# Building a Nanobody Interface on an AraC Family Regulator

Our target is an AraC family transcriptional regulator from Nocardiaceae, possibly a single domain of it. Proteins of this family control gene expression in bacteria. Everything that follows, structures and outcomes alike, was computed; nothing was measured at the bench.

Target sequence: MSHDEIVIKSVPGVRVAELTGTAGGFDPERIGPVVKPLFGALMDGLADAGIEGVGPAVAYYERTPVGEDVVVHAGIPVSPEVRSGRGFAVLDLPEIPRAATLVYRGAMEHVLPAWRSLEQWIDENGYRADGPARERYLVYTENPDDWVTELQVPVTAS

The binder is a nanobody, a single antibody domain that mostly uses three loops, CDR1 to CDR3. Numbers simply count along each chain.

Starting nanobody: QVKLEESGGGLVQAGGSLRLSCAASGSINNIEFMGWFRQAPGKEREFVADIDTGDGKTYYADSVKGRFTIYRDNYKNTVYLQMNSLKPEDTAVYYCNAFILVPFRSYWGQGTQVTVSS

Predicted starting complex, target first:
Amino acid sequence: MSHDEIVIKSVPGVRVAELTGTAGGFDPERIGPVVKPLFGALMDGLADAGIEGVGPAVAYYERTPVGEDVVVHAGIPVSPEVRSGRGFAVLDLPEIPRAATLVYRGAMEHVLPAWRSLEQWIDENGYRADGPARERYLVYTENPDDWVTELQVPVTAS
Amino acid sequence: QVKLEESGGGLVQAGGSLRLSCAASGSINNIEFMGWFRQAPGKEREFVADIDTGDGKTYYADSVKGRFTIYRDNYKNTVYLQMNSLKPEDTAVYYCNAFILVPFRSYWGQGTQVTVSS
């Protein structure tokens, strides 16, 4: 697997059209079948509303307090003028003043080692995670090995 | 919350073997990786070995490849580090670590001492 150097940067706030779903775990075999239909339905909803996406798609994840399920949030950035939509939520993702970021290159079934490397870097460099991690999908092609995904972790100094 | 308890450290002569164990308890189904790090006196903590708890793929630091083997007992939620052909340079406190992606966090054990005499 290959990835660019890890950097700290700010991530601006962005308005998204969002759909959510539930997966039984974070491994690619359980996440993929949830994420793909969510983005499909979201793209269809935006097209029906005459709304264009204005940036790379984003996903973020959380768990319920007592469960093992992963709540998947699939988001497509939209113009700030978009206020609502039929069949999807419209909300603002907050600015991340300090995010540890890593650009992962390759198919998503192999992304977990990249997340592990980012965690190790965060720990070794005197930071701690401070909010939900995000995936931002920079390049999507017909060859999954050419995909480019930015991994983002909100951090604060330890 | 995840708790990690290491065992199996001790004193061994160079060329000898030890097996470390790390038992995980708590929210263990969410763990993505379990692994071992070590810290020698006066040095920074360094990576030793890791195992992906989903697909079982393993990863090793170059300094231990061919000598150390990490493996997991899924039923007992225990990860082992088999250390063979031990060298004085392997002397360190060995720490178990577990990584959870959602929410993004890792956990450390308290460490177990390995001392390799020449």
């Amino acid at each position: 697997m290959s990835h660019d150097e890890i950097v700290i940067k700010s991530v601006p706030g962005v308005r998204v059209a969002e759909l959510t779903g539930t997966a039984g775990g974070f491994d690619p075999e359980r996440i993929g079948p949830v994420v793909k239909p969510l983005f499909g339905a979201l793209m269809d909803g935006l097209a029906d509303a005459g709304i264009e996406g204005v940036g790379p798609a984003v996903a973020y994840y959380e768990r319920t307090p007592v469960g093992e399920d992963v709540v998947v949030h699939a988001g497509i950035p939209v113009s700030p003028e978009v206020r609502s939509g039929r069949g999807f939520a419209v909300l603002d993702l907050p600015e991340i003043p300090r995010a540890a970021t890593l650009v992962y290159r390759g198919a998503m079934e192999h992304v977990l080692p990249a997340w592990r490397s980012l965690e190790q870097w965060i720990d070794e460099n005197g930071y701690r995670a401070d909010g939900p991690a995000r995936e931002r999908y920079l390049v999507y092609t017909e060859n999954p090995d050419d995909w480019v995904t930015e991994l983002q972790v909100p951090v604060t100094a330890s | 919350q995840v708790k990690l308890e290491e065992s199996g450290g001790g004193l061994v002569q160079a060329g000898g073997s030890l097996r470390l164990s790390c038992a995980a308890s708590g929210s263990i189904n969410n763990i993505e990786f379990m692994g071992w790090f070590r810290q020698a006196p006066g040095k920074e903590r360094e990576f030793v070995a890791d195992i992906d708890t989903g697909d079982g793929k393993t990863y090793y630091a170059d300094s231990v490849k061919g000598r150390f083997t990490i493996y997991r007992d899924n039923y007992k939620n225990t990860v082992y580090l088999q250390m063979n052909s031990l060298k004085p340079e392997d002397t360190a406190v060995y720490y178990c670590n577990a990584f959870i992606l959602v929410p993004f966090r890792s956990y450390w054990g308290q460490g177990t001492q390995v001392t390799v005499s020449s």

## The site and the starting interface

The site mixes greasy and charged surface. The target offers Trp115, Leu112, Pro113 and Ile122 from helices, Phe26 from a loop, and Ala129 and Val153 from strands. Around them sit Arg63 and Arg116, which are positive, and Glu29, Glu68 and Glu119, which are negative.

In the starting model, the binder's CDR1 placed Asn29 and Asn30 by Glu68 and Arg63, Glu32 in a salt bridge with Arg63, and Phe33 against Leu112, Pro113 and Arg116. From CDR2, Asp50 paired with Arg116. CDR3 supplied Phe99, Leu101, Val102 and Phe104 to the greasy surface, while Asn97 and Ser106 hydrogen-bonded to Arg116 and Glu119.

## Round 1: Gly35→Glu/Phe99→Leu

This pair scored far below the starting design, which stayed in place. Gly35, at the end of CDR1, had hardly met the target's Arg116; Phe99 in CDR3 had lain against Trp115, Arg116 and Glu119. The model gave no trustworthy placement for the variant, so its new contacts can't be read. Losing the aromatic ring may have hurt, but the two changes can't be separated.

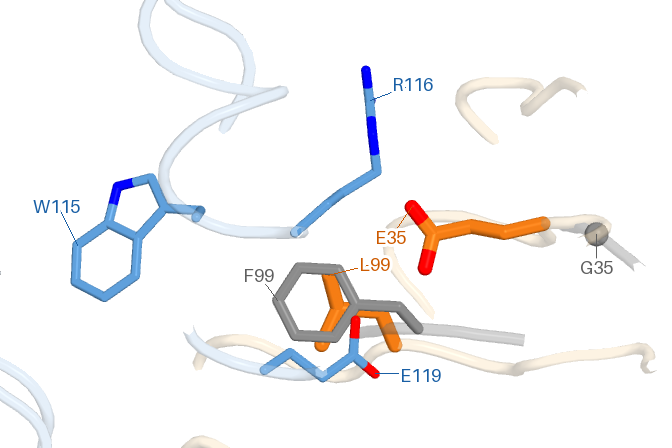
Gly35→Glu/Phe99→Leu near the target's Trp115, Arg116 and Glu119, with the old side chains gray, the new ones orange and the target blue. Each close-up shows one of several predicted models, with close polar atoms joined by dashes; the text counts only contacts that most of the models share.

## Round 2: Phe99→Leu/Phe104→Ile/Ser106→His

The predicted effect was strongly negative, and the starting design remained the reference. All three positions are in CDR3. Phe104 had covered Trp115, Glu119, Ile122, Ala129 and Val153, and Ser106 had hydrogen-bonded to Glu119. Again no reliable pose emerged. Two aromatic rings were removed at once, a plausible cost on such a greasy surface, though no single change can be blamed.

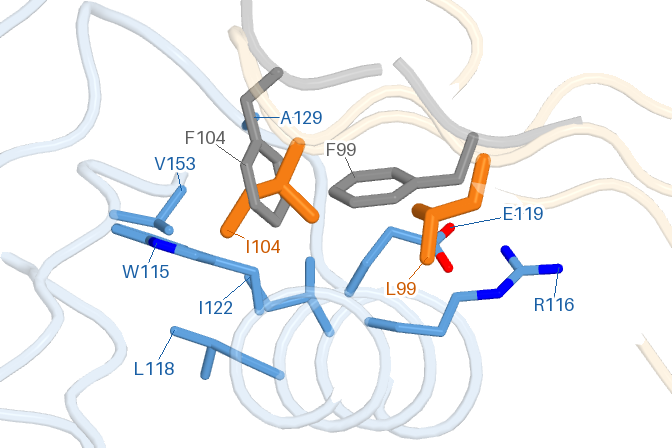
Phe104→Ile and Phe99→Leu laid onto the earlier design's pose, near the target's Trp115, Arg116, Glu119, Ile122 and Val153.

## Round 3: Phe104→Met

Alone, this change was predicted to be damaging, and it was not kept. Met104 still touched the target's Trp115, Glu119, Ala129 and Val153, but contact with Ile122 disappeared, and the binder's Ser106 no longer lay against Glu119. The likely reason is that a slim, flexible chain covered less of this pocket than a flat ring did.

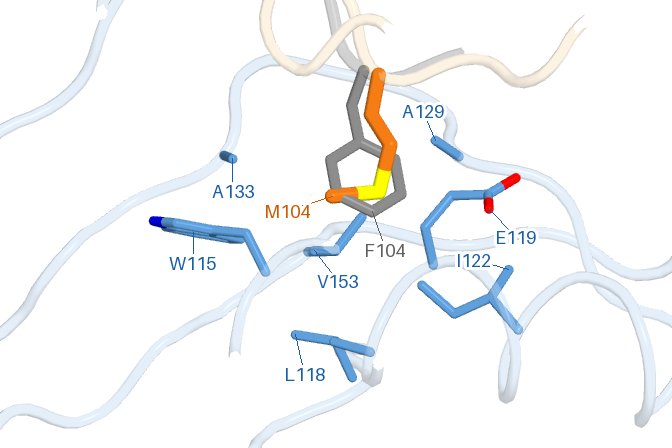
Phe104→Met near the target's Trp115, Glu119, Ile122, Ala129 and Val153.

## Round 4: Leu101→Phe/Ser106→Tyr

Predicted binding was far weaker, so neither change went forward. Leu101, in CDR3, had nestled against the target's Phe26 and Trp115, and Ser106 had bonded to Glu119. Both replacements are much bulkier, and crowding is a reasonable suspicion. Without a dependable pose, it stays a suspicion.

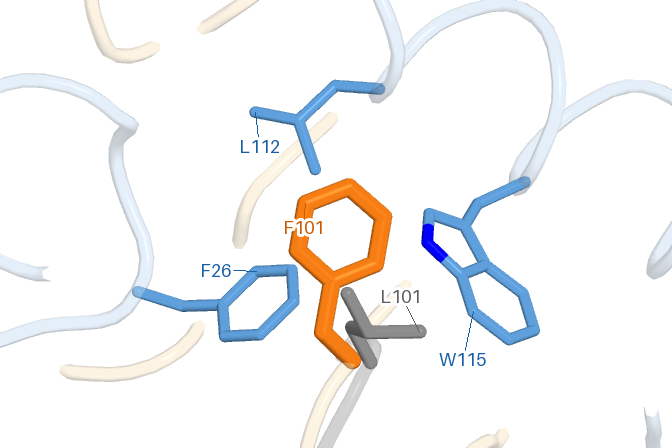
Leu101→Phe laid onto the earlier design's pose, near the target's Phe26, Leu112 and Trp115.

## Round 5: Phe99→Tyr/Leu101→Lys

This variant also fell far below the best design so far, still the starting one. The binder moved to a different place on the target: Tyr99 now met Lys36 and Pro37, and Lys101 hardly reached Glu142. A charged lysine is a poor match for the greasy surface of Phe26 and Trp115, which may have helped to dislodge the binder, but Tyr99 changed too.

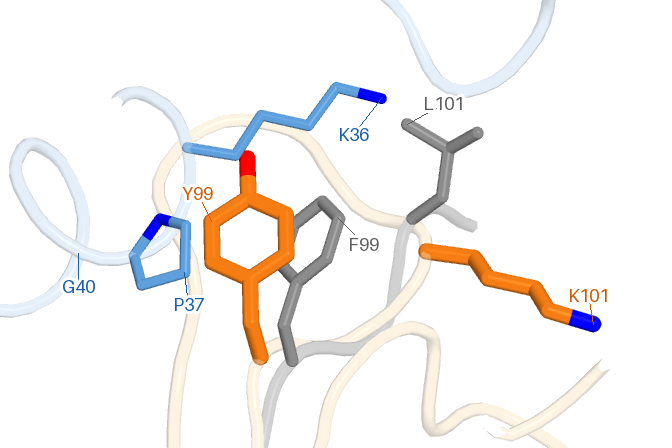
Phe99→Tyr/Leu101→Lys in the new pose with the old binder laid onto it, near the target's Lys36, Pro37 and Gly40.

## Round 6: Phe33→Leu

Here the change scored above the best design so far and was carried forward. Leu33, in CDR1, kept the target's Leu112 and Arg116 but gave up Pro113. Nearby, the binder's Glu32 gained contact with Phe26 and Leu112, and the backbone of Asn30 gained a hydrogen bond to Arg63. Ser106 lost its packing on Glu119. Perhaps the smaller greasy side chain let its neighbors settle closer.

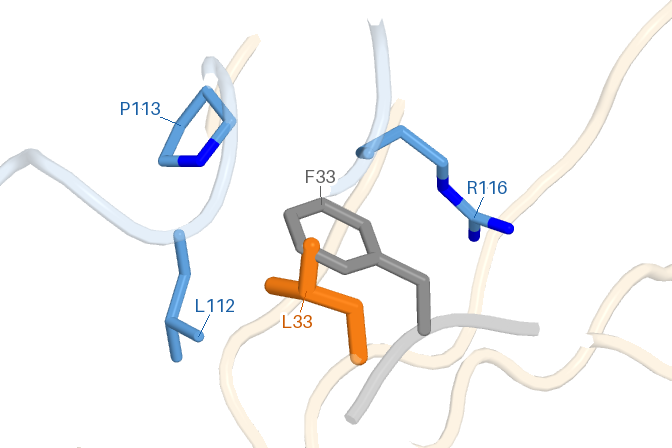
Phe33→Leu near the target's Leu112, Pro113 and Arg116.

## Round 7: Phe99→His

With Leu33 in place, this single change was predicted to be highly damaging, and it was dropped. Phe99 had rested on the target's Trp115, Arg116 and Glu119; for His99 the model offered no position worth trusting. Histidine keeps a ring but is more polar than phenylalanine, which probably suits Trp115 less well.

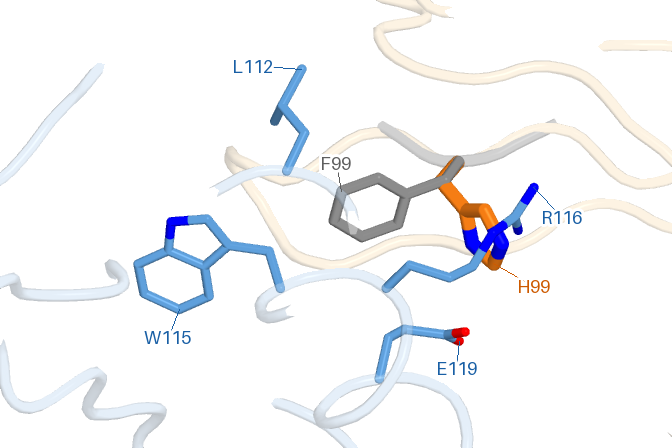
Phe99→His laid onto the earlier design's pose, near the target's Leu112, Trp115, Arg116 and Glu119.

## Round 8: Asp50→Thr/Asp52→Ser/Asp55→Pro

These three CDR2 changes together scored far below the best design so far and were left behind. Asp50 had formed a salt bridge with the target's Arg116, Asp52 had only grazed Leu112, and Asp55 had sat against Asp27. No credible pose came back. Threonine has no charge to pair with Arg116, a likely part of the loss, but the round doesn't isolate it.

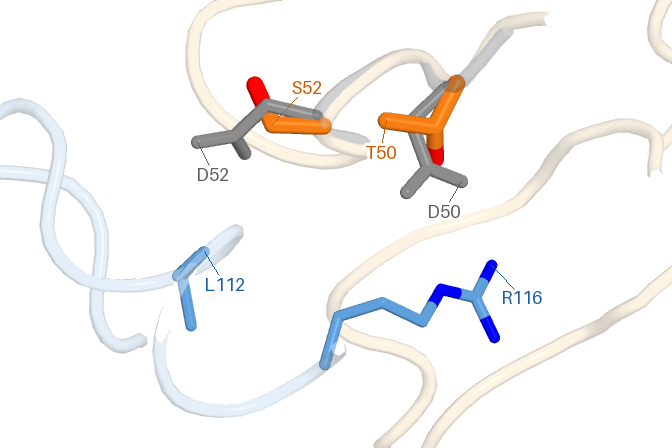
Asp50→Thr and Asp52→Ser laid onto the earlier design's pose, near the target's Leu112 and Arg116.

## Round 9: Arg105→Gln

This change was predicted to be tolerated, with practically no difference, and the best design so far kept its arginine. Arg105, in CDR3, had only brushed the target's Glu119, and Gln105 did the same. With so little contact either way, losing the positive charge probably mattered little.

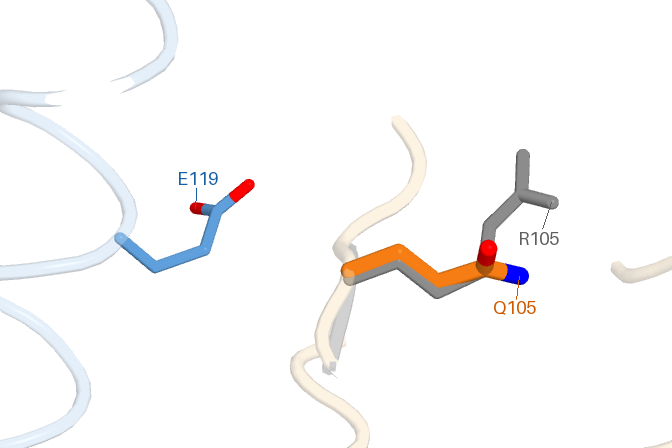
Arg105→Gln near the target's Glu119.

## Round 10: Asn30→Ser/Asp52→Glu

The pair was predicted to be advantageous, and both changes were kept. Asn30, in CDR1, had hydrogen-bonded to the target's Arg63 and touched Glu68; Ser30 merely skimmed Arg63. In CDR2, Glu52 now lay along Leu112, which Asp52 had hardly reached. Glutamate's extra length is a fair explanation for that new contact, but the gain belongs to the pair.

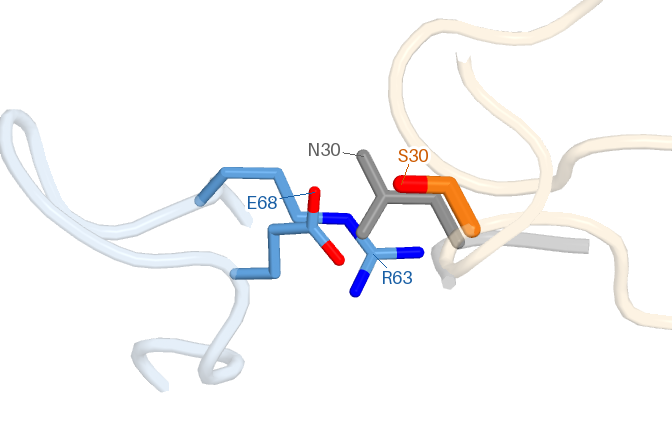
Asn30→Ser near the target's Arg63 and Glu68.

## Round 11: Asp55→Phe/Leu101→Val/Phe104→Met

Predicted binding was stronger, and all three changes were carried forward. In CDR2, Phe55 lay against the target's Asp27 and Glu29, where Asp55 had made only slight contact. The binder's Lys57 formed a salt bridge with Glu29, though Glu52 now sat uncomfortably near that same negative charge. Val101 and Met104 kept the contacts of the residues they replaced. Removing a negative charge beside acidic residues may have helped, but the gain can't be assigned to one change.

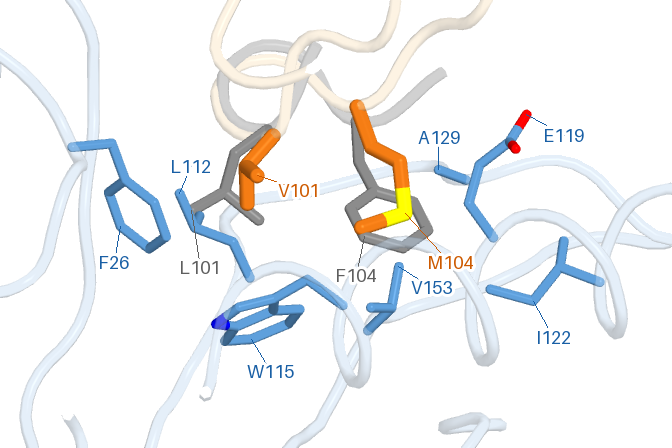
Leu101→Val/Phe104→Met near the target's Phe26, Trp115, Glu119, Ala129 and Val153.

## Round 12: Leu33→Ile/Phe55→Met

This pair scored below the best design so far and was set aside. Ile33 touched the same target residues as Leu33, Leu112 and Arg116. Met55 kept Glu29 but lost Asp27, and elsewhere the binder's Tyr59 lost its hydrogen bond to His110. These losses fit the weaker prediction, without showing which change caused it.

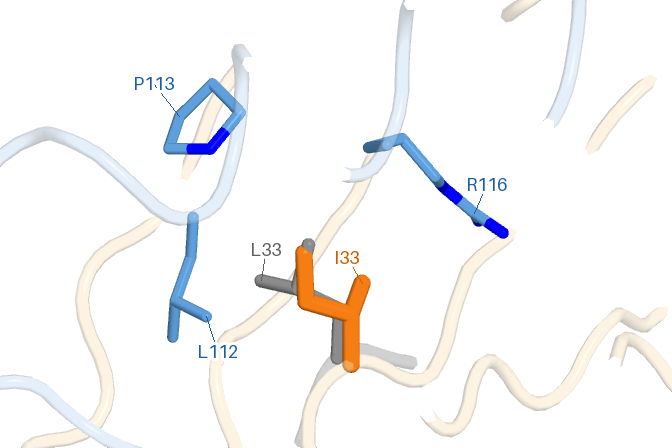
Leu33→Ile near the target's Leu112, Pro113 and Arg116.

## Round 13: Phe55→Ile/Phe99→His

The predicted effect was strongly negative, and neither change stayed. Ile55 touched the target's Glu29 but not Asp27. His99 had a readable pose this time, keeping Arg116 and Glu119 while losing Trp115. That fits the idea that a more polar ring is a poor partner for the tryptophan, though Ile55 may have contributed.

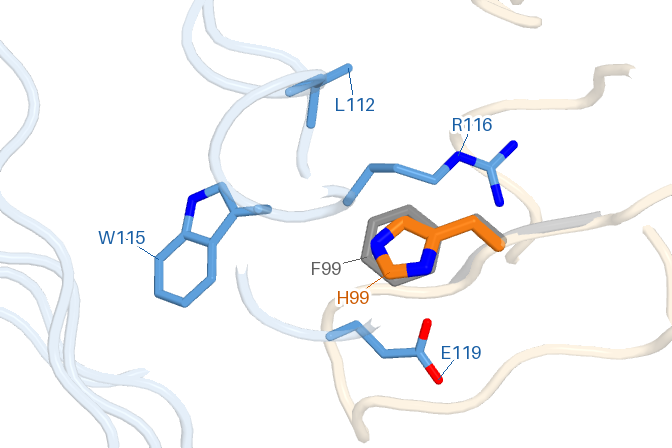
Phe99→His near the target's Leu112, Trp115, Arg116 and Glu119.

## Round 14: Phe99→Tyr

Tested alone, this change scored far below the best design so far, and Phe99 remained. Yet Tyr99 kept the target's Trp115, Arg116 and Glu119 and even added a hydrogen bond to the backbone of Trp115. The contacts don't explain the drop. A hidden cost of placing a polar hydroxyl there is possible, but no more than that.

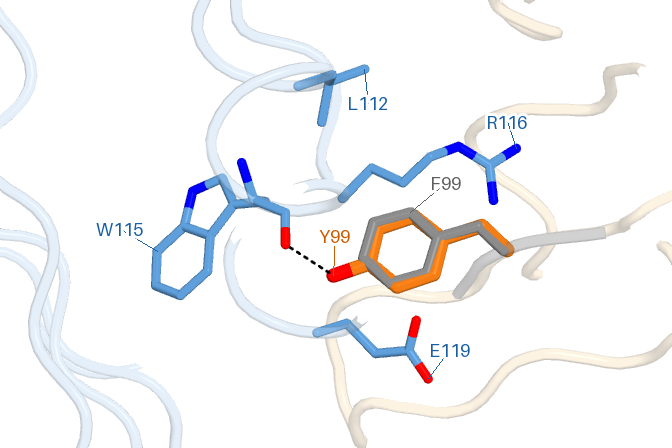
Phe99→Tyr near the target's Leu112, Trp115, Arg116 and Glu119.

## Round 15: Ser30→Tyr/Leu33→Trp/Lys57→Arg

Together these were predicted to be severely damaging, and none was kept. Ser30 had used its backbone to bond to the target's Arg63, Leu33 had covered Leu112 and Arg116, and Lys57 had paired with Glu29. The model found no convincing pose. Lys57→Arg preserves charge, so the two large aromatic rings in CDR1 are the likelier problem, though this is unproven.

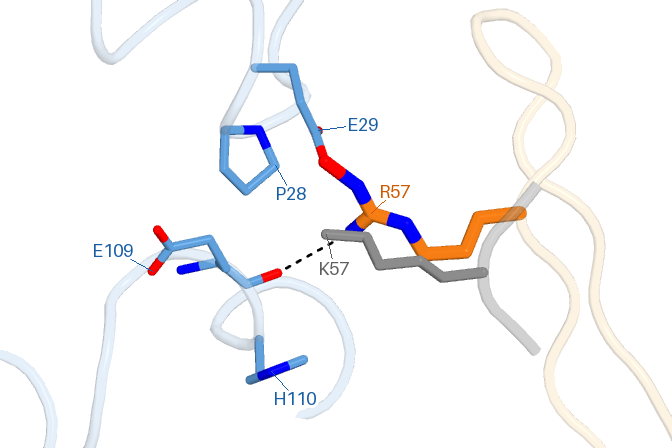
Lys57→Arg near the target's Pro28, Glu29, Glu109 and His110.

## Round 16: Phe55→Asp/Met104→Phe

This pair scored below the best design so far, so Phe55 and Met104 stayed. Phe104 actually gained contact with the target's Leu118 and Ile122. Asp55, however, placed a negative charge near Glu29. That repulsion may have outweighed the added greasy contact, but the changes were not tested apart.

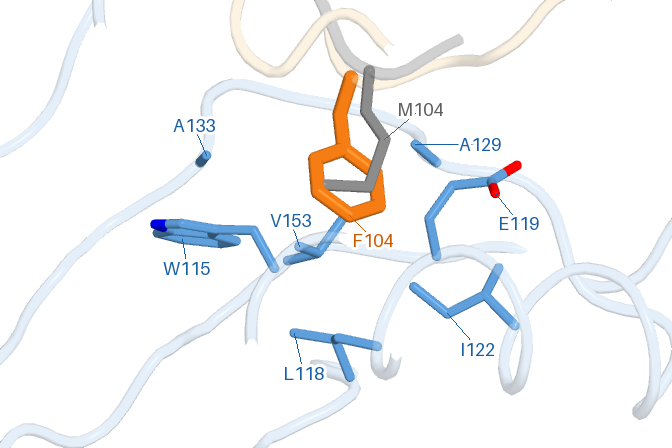
Met104→Phe near the target's Trp115, Leu118, Glu119, Ile122 and Val153.

## Round 17: Leu33→Thr/Tyr59→Asn

Predicted binding was much weaker, and both changes were rejected. Thr33 only grazed the target's Leu112 and Arg116. In CDR2, Tyr59 had hydrogen-bonded to His110 and covered Pro113; Asn59 lost the bond and scarcely touched the proline. Two smaller, more polar side chains probably left greasy surface uncovered.

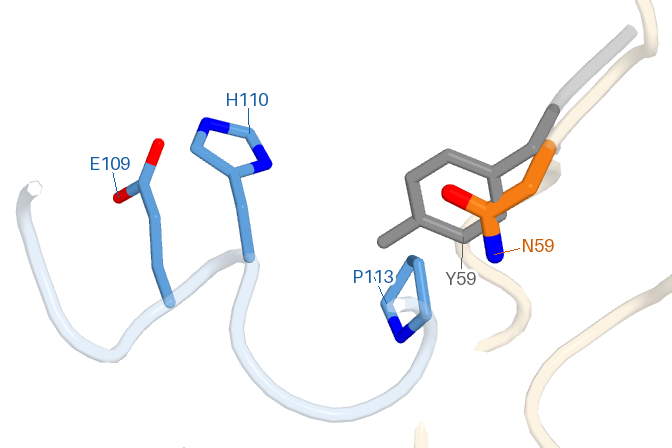
Tyr59→Asn near the target's Glu109, His110 and Pro113.

## Round 18: Val102→Met/Met104→Leu

This CDR3 pair landed far below the best design so far and was not adopted. Met102 kept its backbone hydrogen bond to the target's Arg63 but lost contact with Glu62. Leu104 lost Trp115, as did the unchanged Val101 beside it. Weaker cover over the tryptophan is a plausible reason, shared between the two changes.

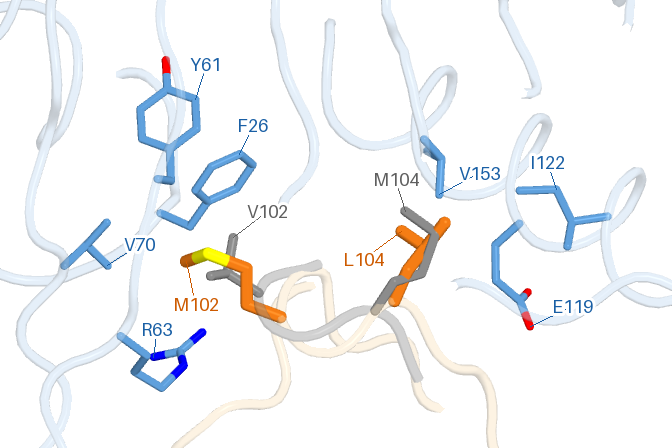
Val102→Met/Met104→Leu near the target's Phe26, Tyr61, Arg63, Glu119 and Val153.

## The design that came out on top

The overall best was the design from round 11, carrying Asn30→Ser, Phe33→Leu, Asp52→Glu, Asp55→Phe, Leu101→Val and Phe104→Met. It scored far above the starting nanobody, with a confident predicted interface.

Final sequence: QVKLEESGGGLVQAGGSLRLSCAASGSINSIELMGWFRQAPGKEREFVADIETGFGKTYYADSVKGRFTIYRDNYKNTVYLQMNSLKPEDTAVYYCNAFIVVPMRSYWGQGTQVTVSS

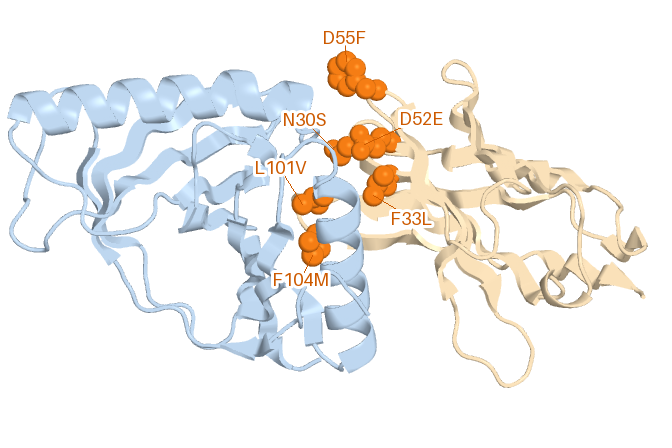
The whole final complex, with the target pale blue, the binder pale orange, and the side chains that differ from the start shown as orange spheres.

## What this target wants from a binder

The predictions favor a greasy center held by charged and polar contacts. Phe99 is the firmest lesson: His and Tyr each did far worse alone, and Leu failed in both combinations that included it. At 33, Leu beat Phe directly; Ile, Trp and Thr appeared only in losing combinations. At 101, a modest greasy side chain, Leu or Val, suits Phe26 and Trp115, while Phe and Lys came with large losses.

Position 104 depends on its surroundings. Met lost to Phe alone, yet belonged to the winning trio, and a later return to Phe was tested only alongside Asp55. At 55, Phe is favored over the alternatives tried, though never in isolation, and an acidic residue near Glu29 looks unwise.

Around that center, the models favor keeping Asp50 and Asn97 for Arg116, Glu32 for Arg63, Lys57 for Glu29, Tyr59 for His110 and Pro113, and Ser106 for Glu119. Some of these were never varied, and the others only in combinations, so they rest mainly on their predicted contacts. What to avoid is clearer: polar replacements at Phe99, and, more tentatively, bulky rings at 33 or 101 and negative charge beside the target's acidic patch.